Researcher: The target is 2-oxo-4-hydroxy-4-carboxy-5-ureidoimidazoline decarboxylase from Acinetobacter: MQLTVFNHSSSTEIQDVLIRCVNIPSWVKAIDKMRPYKSKEALLDFAKTLAQNWTWQEILGALNEHPKIGEKPKTENSYSNKEQEKISTKSQDKIALVQANMAYENKFGFIFLIKAMGLSTSQVLTEIELRLENNLDTEKKCVHEQLMLITLLRLEQEIV

The starting design is a 64-residue minibinder: NYEIYVYELKGYDEKEMKRRVKRLRDEGKLKEGVYVAFIYKDEYGNLFIVTLSAEEAEEFLASQ

Folding the sequences together gives this model.
């Protein structure tokens, strides 16, 4: 939407837009209340400043409200092996990614979060493996940063 | 040892996910030690990985 539309739309419409960026009601309400914004940059800067001050409880609430949904088959690949081997190189990367994600969730007790725009499956896998080595406090900071990046990306794409 | 069934989706699709889980259950594959995983991207290109134990997958099928 245009910034002028964002600034003059109803609170109901704007809060619906903002909740899709992140389900943190305090952030949504603060951005709504400070309308109008002089520029897209002013909006994003204010949104970022608020996001930097999120508590872990607010972040955890957003992670738990994130739509939980998951992925494609491990079936026996007994007979089209050579053509499926080319496809299964890609499938093996996906299996490795799922296994790393399971290890991550078991270690930390929350979902793995990454801004994956522009990243390959291999790059995401490398990132999970690096972050698996973090202690809990370090990983909470990483999650905070990733949720902030994802949120600001979503907000930027909503405003023309 | 565990088995993982991995499905890649074009986006969030709860009906397709339930269909996949139901098929595994109907085939007798949804046993203890089995996991079902879904990989998808949202409309912004952010990657999500959801992994369900067999028990969580049964609960997912039962949910509305």
């Amino acid at each position: 939407m245009q910034l002028t539309v964002f600034n003059h739309s109803s609170s109901t419409e704007i809060q619906d837009v903002l909740i899709r960026c992140v389900n943190i009601p305090s952030w949504v309400k603060a951005i709504d209340k400070m309308r109008p914004y002089k520029s897209k940059e002013a909006l994003l800067d204010f949104a970022k400043t608020l996001a930097q001050n999120w508590t872990w409880q607010e972040i955890l609430g957003a992670l738990n409200e994130h739509p939980k949904i998951g992925e494609k088959p491990k079936t026996e690949n007994s007979y089209s092996n050579k053509e499926q081997e080319k496809i299964s190189t890609k499938s093996q990367d996906k299996i490795a990614l799922v296994q790393a994600n399971m290890a991550y969730e078991n270690k930390f007790g929350f979902i793995f979060l990454i801004k994956a725009m522009g990243l390959s499956t291999s790059q995401v896998l490398t990132e999970i493996e690096l972050r698996l080595e973090n202690n809990l406090d370090t990983e909470k900071k990483c999650v905070h940063e990733q949720l902030m990046l994802i949120t600001l990306l979503r907000l930027e794409q909503e405003i023309v | 040892n565990y088995e993982i069934y991995v499905y890649e989706l074009k986006g969030y699709d709860e009906k397709e996910m339930k269909r996949r889980v139901k098929r595994l259950r109907d085939e007798g594959k949804l046993k203890e030690g089995v996991y079902v995983a879904f990989i998808y991207k949202d409309e912004y290109g952010n990657l999500f990985i959801v992994t369900l134990s067999a028990e969580e997958a049964e609960e997912f099928l039962a949910s509305q």

Where do they meet?

Modeller: All the structures and binding effects discussed here are computed predictions, not measurements. The binder's strands lay Ile4, Val6, Ala37, Ile39 and Ile49 against a target helix, around Leu97 and Val98. Binder Phe48 and Val50 meet the target loop running from His66 to Ile69, while binder Asp42 and Tyr44 engage target Arg154. Throughout, residues numbered above 64 are the target's, and the rest are the binder's.

Researcher: What does F48R do in the binder's third strand?

Modeller: It ranks about the same, so the starting design remains the incumbent, the best so far. Arginine rests against target His66 as phenylalanine does, although the pose shifts. That contact apparently does not require an aromatic ring.

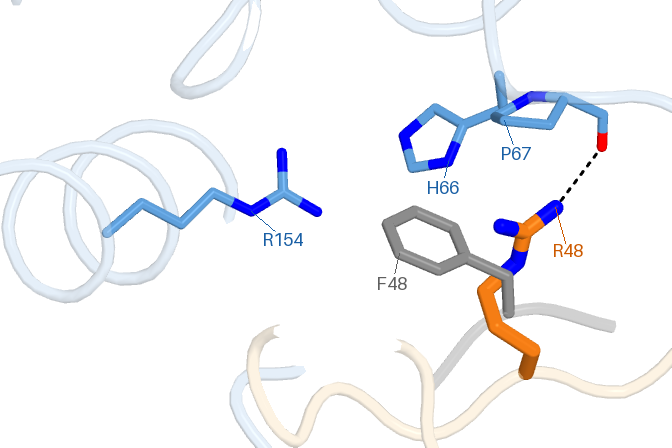
F48R is shown with the old side chain in gray, the new one in orange, and target His66, Pro67 and Arg154 in blue. Only one of the repeated predictions is pictured each time, with dashes for its possible hydrogen bonds; the text follows the consensus of the predictions, so the two can differ.

Researcher: And N46Q, on the same strand?

Modeller: This variant is predicted to bind more tightly and becomes the incumbent. Asn46 touches target Ile150; glutamine keeps that contact, reaches Leu113 and hydrogen-bonds to Arg154. The binder also resettles, bringing its Leu52 against target Ile69. The extra methylene probably supplies both nonpolar surface and reach for the amide.

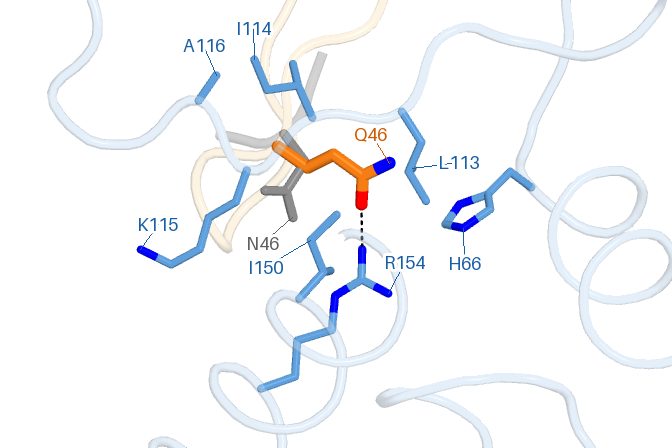
N46Q is shown with target Leu113, Ile150 and Arg154.

Researcher: How does I49L fare, further along that strand?

Modeller: It ranks worse, so Ile49 stays. Leucine still touches target Leu97 and Asn101, but loses Val98 and the backbone hydrogen bond to Asn101. As the pose moves, binder Met17 and Phe38 leave target Ile69. The two side chains are the same size, so isoleucine's branching near the backbone, which suits strands, may be what matters.

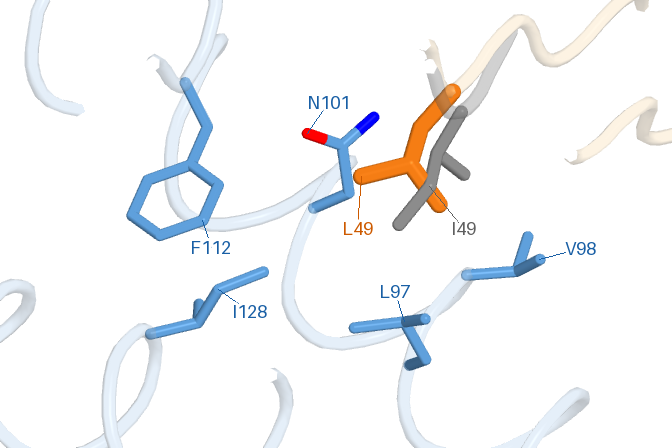
I49L is shown with target Leu97, Val98 and Asn101.

Researcher: What about V6R, in the first strand?

Modeller: It ranks far worse and is dropped. Val6 lies against target Ile95 and Val98, whereas the arginine variant cannot be placed on the target with any confidence. A long, positive side chain plausibly fits poorly against this nonpolar patch beside target Lys94, but there are no reliable new contacts to check.

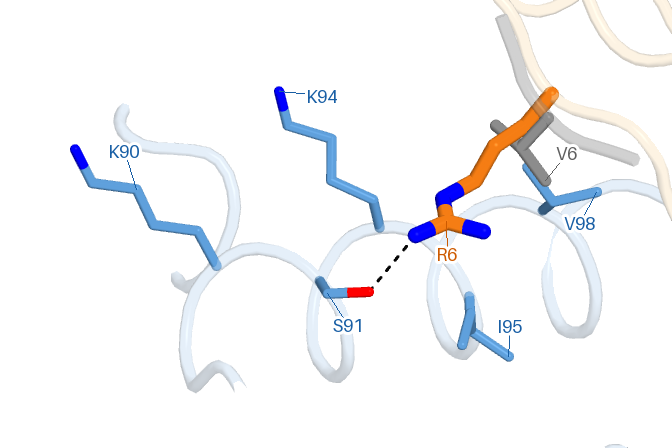
V6R is shown with target Lys94, Ile95 and Val98.

Researcher: Back in the third strand, what comes of Q46D?

Modeller: The mutation is expected to hurt, and Gln46 is retained. Aspartate makes a salt bridge to target Arg154 in place of the hydrogen bond, but gives up Leu113 and Ile150, and the pose changes. The charge pair seems not to repay the lost packing.

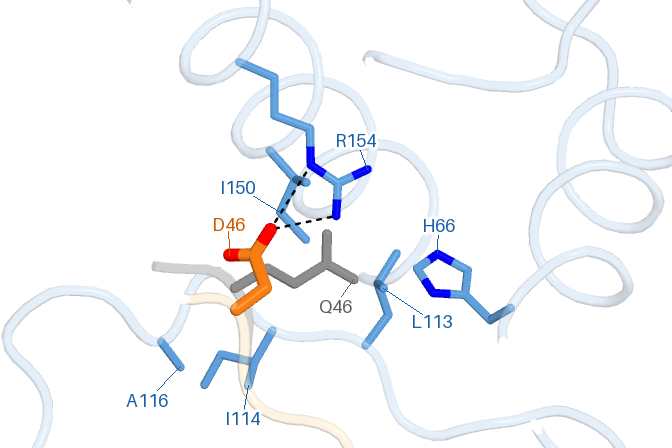
Q46D is shown with target Leu113, Ile150 and Arg154.

Researcher: And V50E, also in the third strand?

Modeller: It ranks better and joins N46Q in the incumbent. Glutamate touches target Ile69 just as valine does, and binder Tyr12 now meets Ile69 too. A negative charge may suit a target loop that carries Lys68 and Lys72, though no salt bridge from Glu50 appears in this variant.

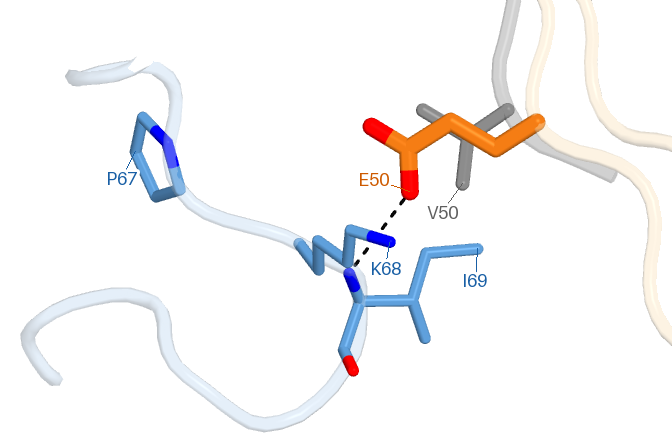
V50E is shown with target Pro67, Lys68 and Ile69.

Researcher: What happens with E50Q, the neutral counterpart?

Modeller: It is predicted to bind more weakly, so Glu50 stays. Glutamine keeps target Ile69, adds Lys68 and hydrogen-bonds to the backbone of Pro67 and Ile69. Elsewhere, binder Tyr44 gains a hydrogen bond to Glu158, and Leu47 meets Val124. However, binder Lys41 loses its packing against Ala116 and its hydrogen bonds to the backbone of Ala116 and Leu119. That loss, or the missing charge, may outweigh the gains.

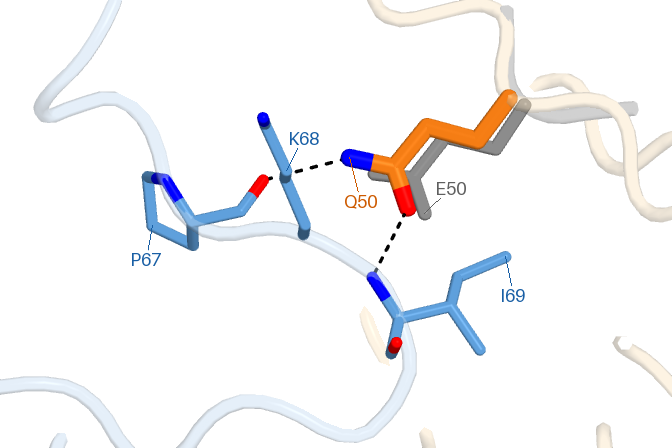
E50Q is shown with target Pro67, Lys68 and Ile69.

Researcher: And a nonpolar residue there, E50L?

Modeller: That ranks worse and is set aside. Leucine loses target Ile69 and finds no lasting partner. In the altered pose, binder Tyr12 gains Pro67, but Met17 and Phe38 come off Ile69, and Lys41 off Ala116. Hydrophobicity alone does not seem to satisfy this position.

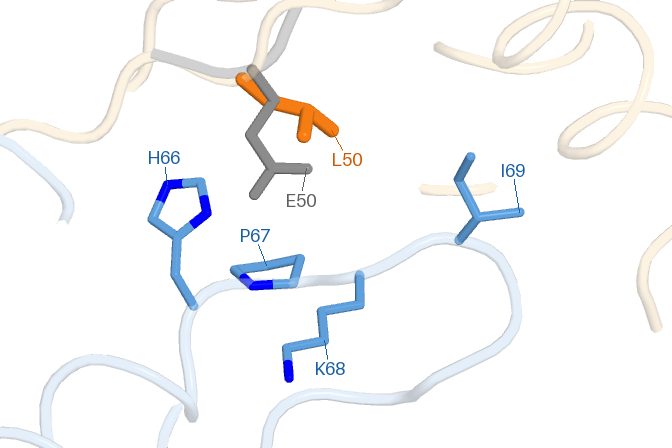
E50L is shown with target His66, Pro67, Lys68 and Ile69.

Researcher: What does E16L do in the binder's first helix?

Modeller: It is expected to hurt, so Glu16 remains. Glutamate only grazes target Gln84, while leucine settles against it, and the backbones of binder Lys10 and Gly11 gain hydrogen bonds to it. These added contacts do not explain the result.

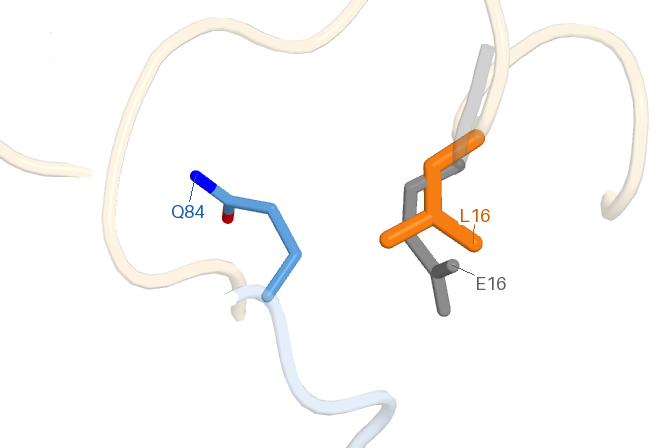
E16L is shown with target Gln84.

Researcher: How about E14D, in the same helix?

Modeller: The ranking is essentially unchanged, and the incumbent stands. A glancing contact with target Gly70 gives way to an equally faint one with Asn77. Binder Tyr40 gains a hydrogen bond to target Lys72, without evident benefit. Position 14 looks peripheral.

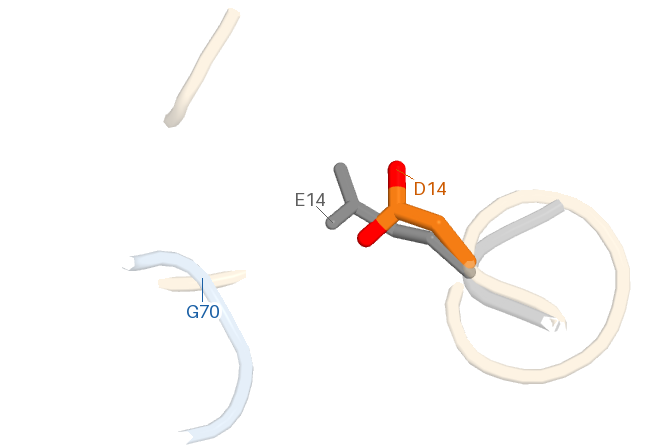
E14D is shown with target Gly70.

Researcher: And the same shortening nearby, E16D?

Modeller: It ranks about level and is not adopted. Where glutamate brushes target Gln84, aspartate sits near the like charge of Glu85. Meanwhile, binder Glu50 gains a salt bridge with target Lys72, so repulsion and attraction may roughly cancel.

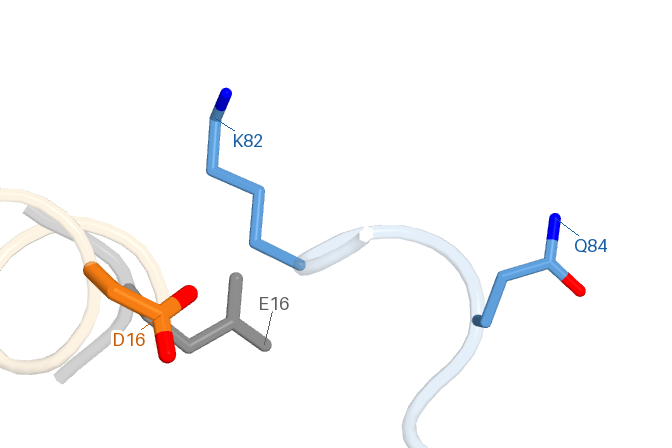
E16D is shown with target Lys82 and Gln84.

Researcher: What about Y44N, in the loop between the second and third strands?

Modeller: This variant is predicted to bind more weakly, so Tyr44 is kept. Tyrosine lies against target Arg154 and Gln157. Asparagine still touches Arg154, but trades the packing against Gln157 for a hydrogen bond. The broad ring probably covers these long side chains better than a small amide can.

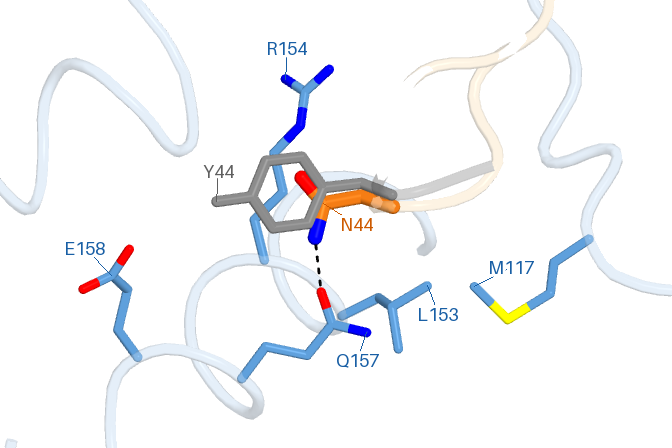
Y44N is shown with target Arg154, Gln157 and Glu158.

Researcher: How does F60D fare in the second helix?

Modeller: It ranks worse, and Phe60 stays. The ring covers target Ile69 and Gly70, whereas aspartate holds no consistent contact. The binder shifts, and its Met17, Phe38 and Glu50 all lose Ile69. This suggests that Phe60 supports a whole cluster around that nonpolar side chain.

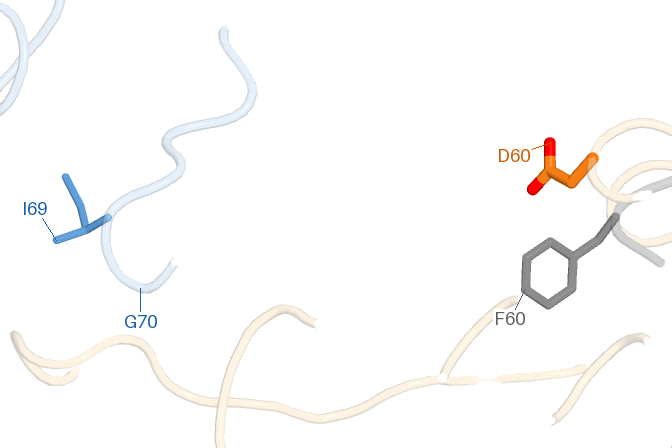
F60D is shown with target Ile69 and Gly70.

Researcher: In the first strand, what comes of V6A?

Modeller: It is expected to help, and is carried forward with N46Q and V50E. In the incumbent, valine touches target Lys94, Ile95 and Val98; alanine keeps only Lys94. Binder Glu8 also loses its packing and salt bridge with Lys94, but Ile39 gains target Leu97. A smaller side chain may let the sheet seat better against the helix, which would also fit the arginine result.

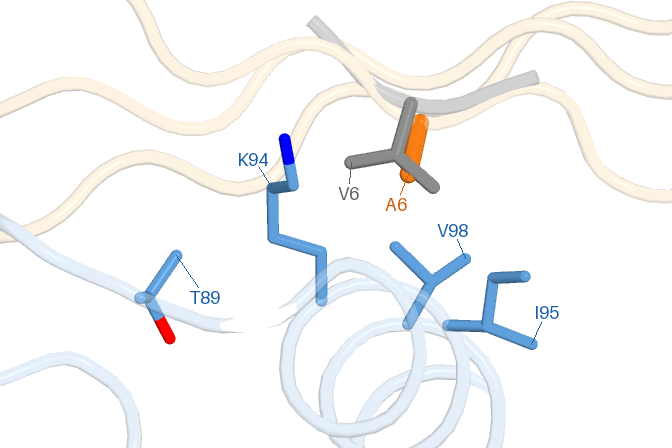
V6A is shown with target Lys94, Ile95 and Val98.

Researcher: And Y12Q, in the loop after that strand?

Modeller: It ranks much the same, so Tyr12 remains. Tyrosine hydrogen-bonds to the backbone of target Gly70 and leans on Lys72, while glutamine merely skims Pro67. Binder Glu8 regains contact with Lys94. Either that compensates, or the tyrosine's contacts contribute little.

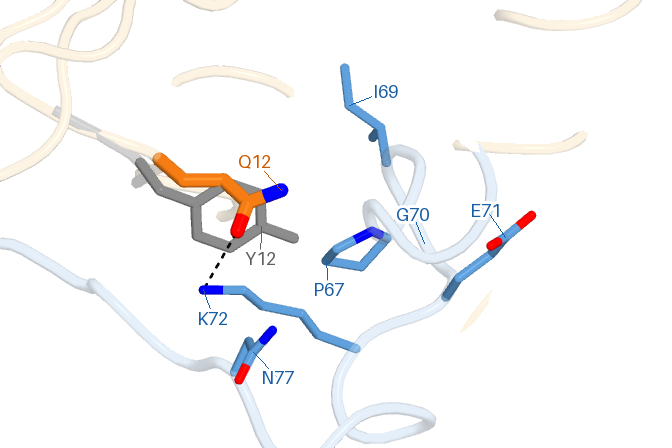
Y12Q is shown with target Pro67, Gly70 and Lys72.

Researcher: What does the charge reversal E43R do, in the loop before the third strand?

Modeller: Predicted binding hardly changes, and the incumbent holds. Glutamate lightly brushes target Ser80 and Met117, and arginine only Met117. The pose adjusts, adding a hydrogen bond between the backbones of binder Tyr12 and target Ser78. Position 43 is probably too loosely engaged for its charge to matter much.

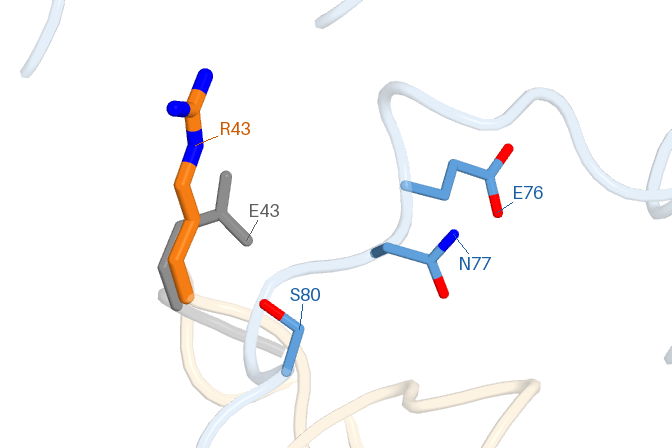
E43R is shown with target Glu76, Asn77 and Ser80.

Researcher: How does Q46D fare now that Ala6 and Glu50 are present?

Modeller: It again ranks worse, leaving Gln46 in place. Aspartate forms the salt bridge with target Arg154 at the cost of Leu113 and Ile150. The shifted pose brings binder Leu9 to Gln84, Tyr40 to Lys72 and Leu47 to Val124, but detaches Lys41 from Ala116 and Leu119. The same outcome in both backgrounds strengthens the case for glutamine's reach.

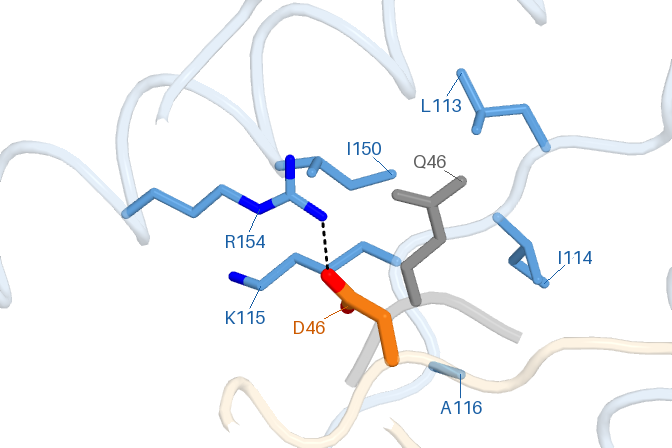
Q46D is shown with target Leu113, Ala116, Ile150 and Arg154.

Researcher: And Y2T, near the binder's N-terminus?

Modeller: It ranks about even and is not kept. Tyrosine scarcely reaches target Gln99, and threonine has no stable partner in the shifted pose. There seems to be little interaction here to lose.

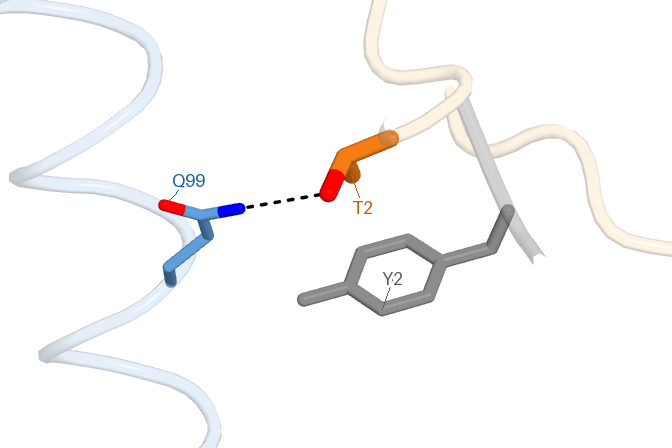
Y2T is shown with target Gln99, with the old binder laid onto the new pose.

Researcher: Which design is best overall?

Modeller: The one carrying V6A, N46Q and V50E, which ranks far better than the start and has a confidently predicted interface. Its sequence is: NYEIYAYELKGYDEKEMKRRVKRLRDEGKLKEGVYVAFIYKDEYGQLFIETLSAEEAEEFLASQ

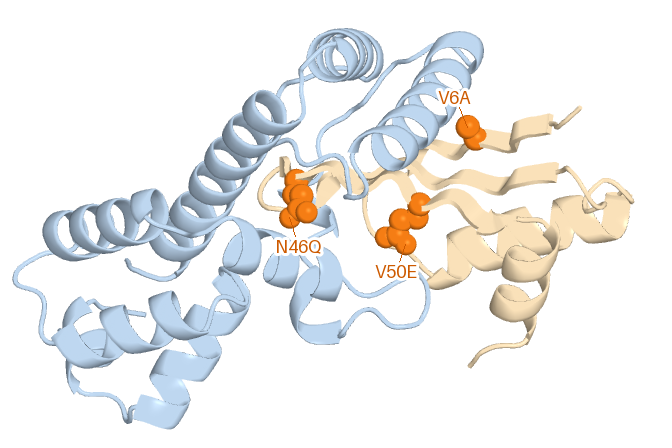
The whole final complex has the target in pale blue and the binder in pale orange, with the side chains changed by V6A, N46Q and V50E as orange spheres.

Researcher: What does this target want from a binder?

Modeller: The predictions favor a compact, nonpolar sheet face against the target helix around Leu97 and Val98. Binder Ile4, Ala37, Ile39 and Ile49 supply it, with a small residue at position 6.

In the modelled complex, binder Gly45 and Leu47 pair backbone to backbone with the target stretch from Ile114 to Met117, and Lys41 bonds to the backbone of Ala116 and Leu119, though no mutation tests these positions directly. At target Arg154, beside the Asp42 salt bridge, the favored residues are an aromatic at 44 and a glutamine at 46, long enough to pack as well as hydrogen-bond. Around target Ile69, the predictions favor the hydrophobic cluster of Met17, Phe38 and Phe60, with glutamate at 50 ahead of valine, glutamine or leucine.

They disfavor arginine at 6 most strongly, and also aspartate at 46 or 60, asparagine at 44, and leucine at 16 or 49. The substitutions tried at 2, 12, 14, 43 and 48 make little difference. Against this target, a new hydrogen bond or salt bridge is generally not expected to help when it costs existing packing.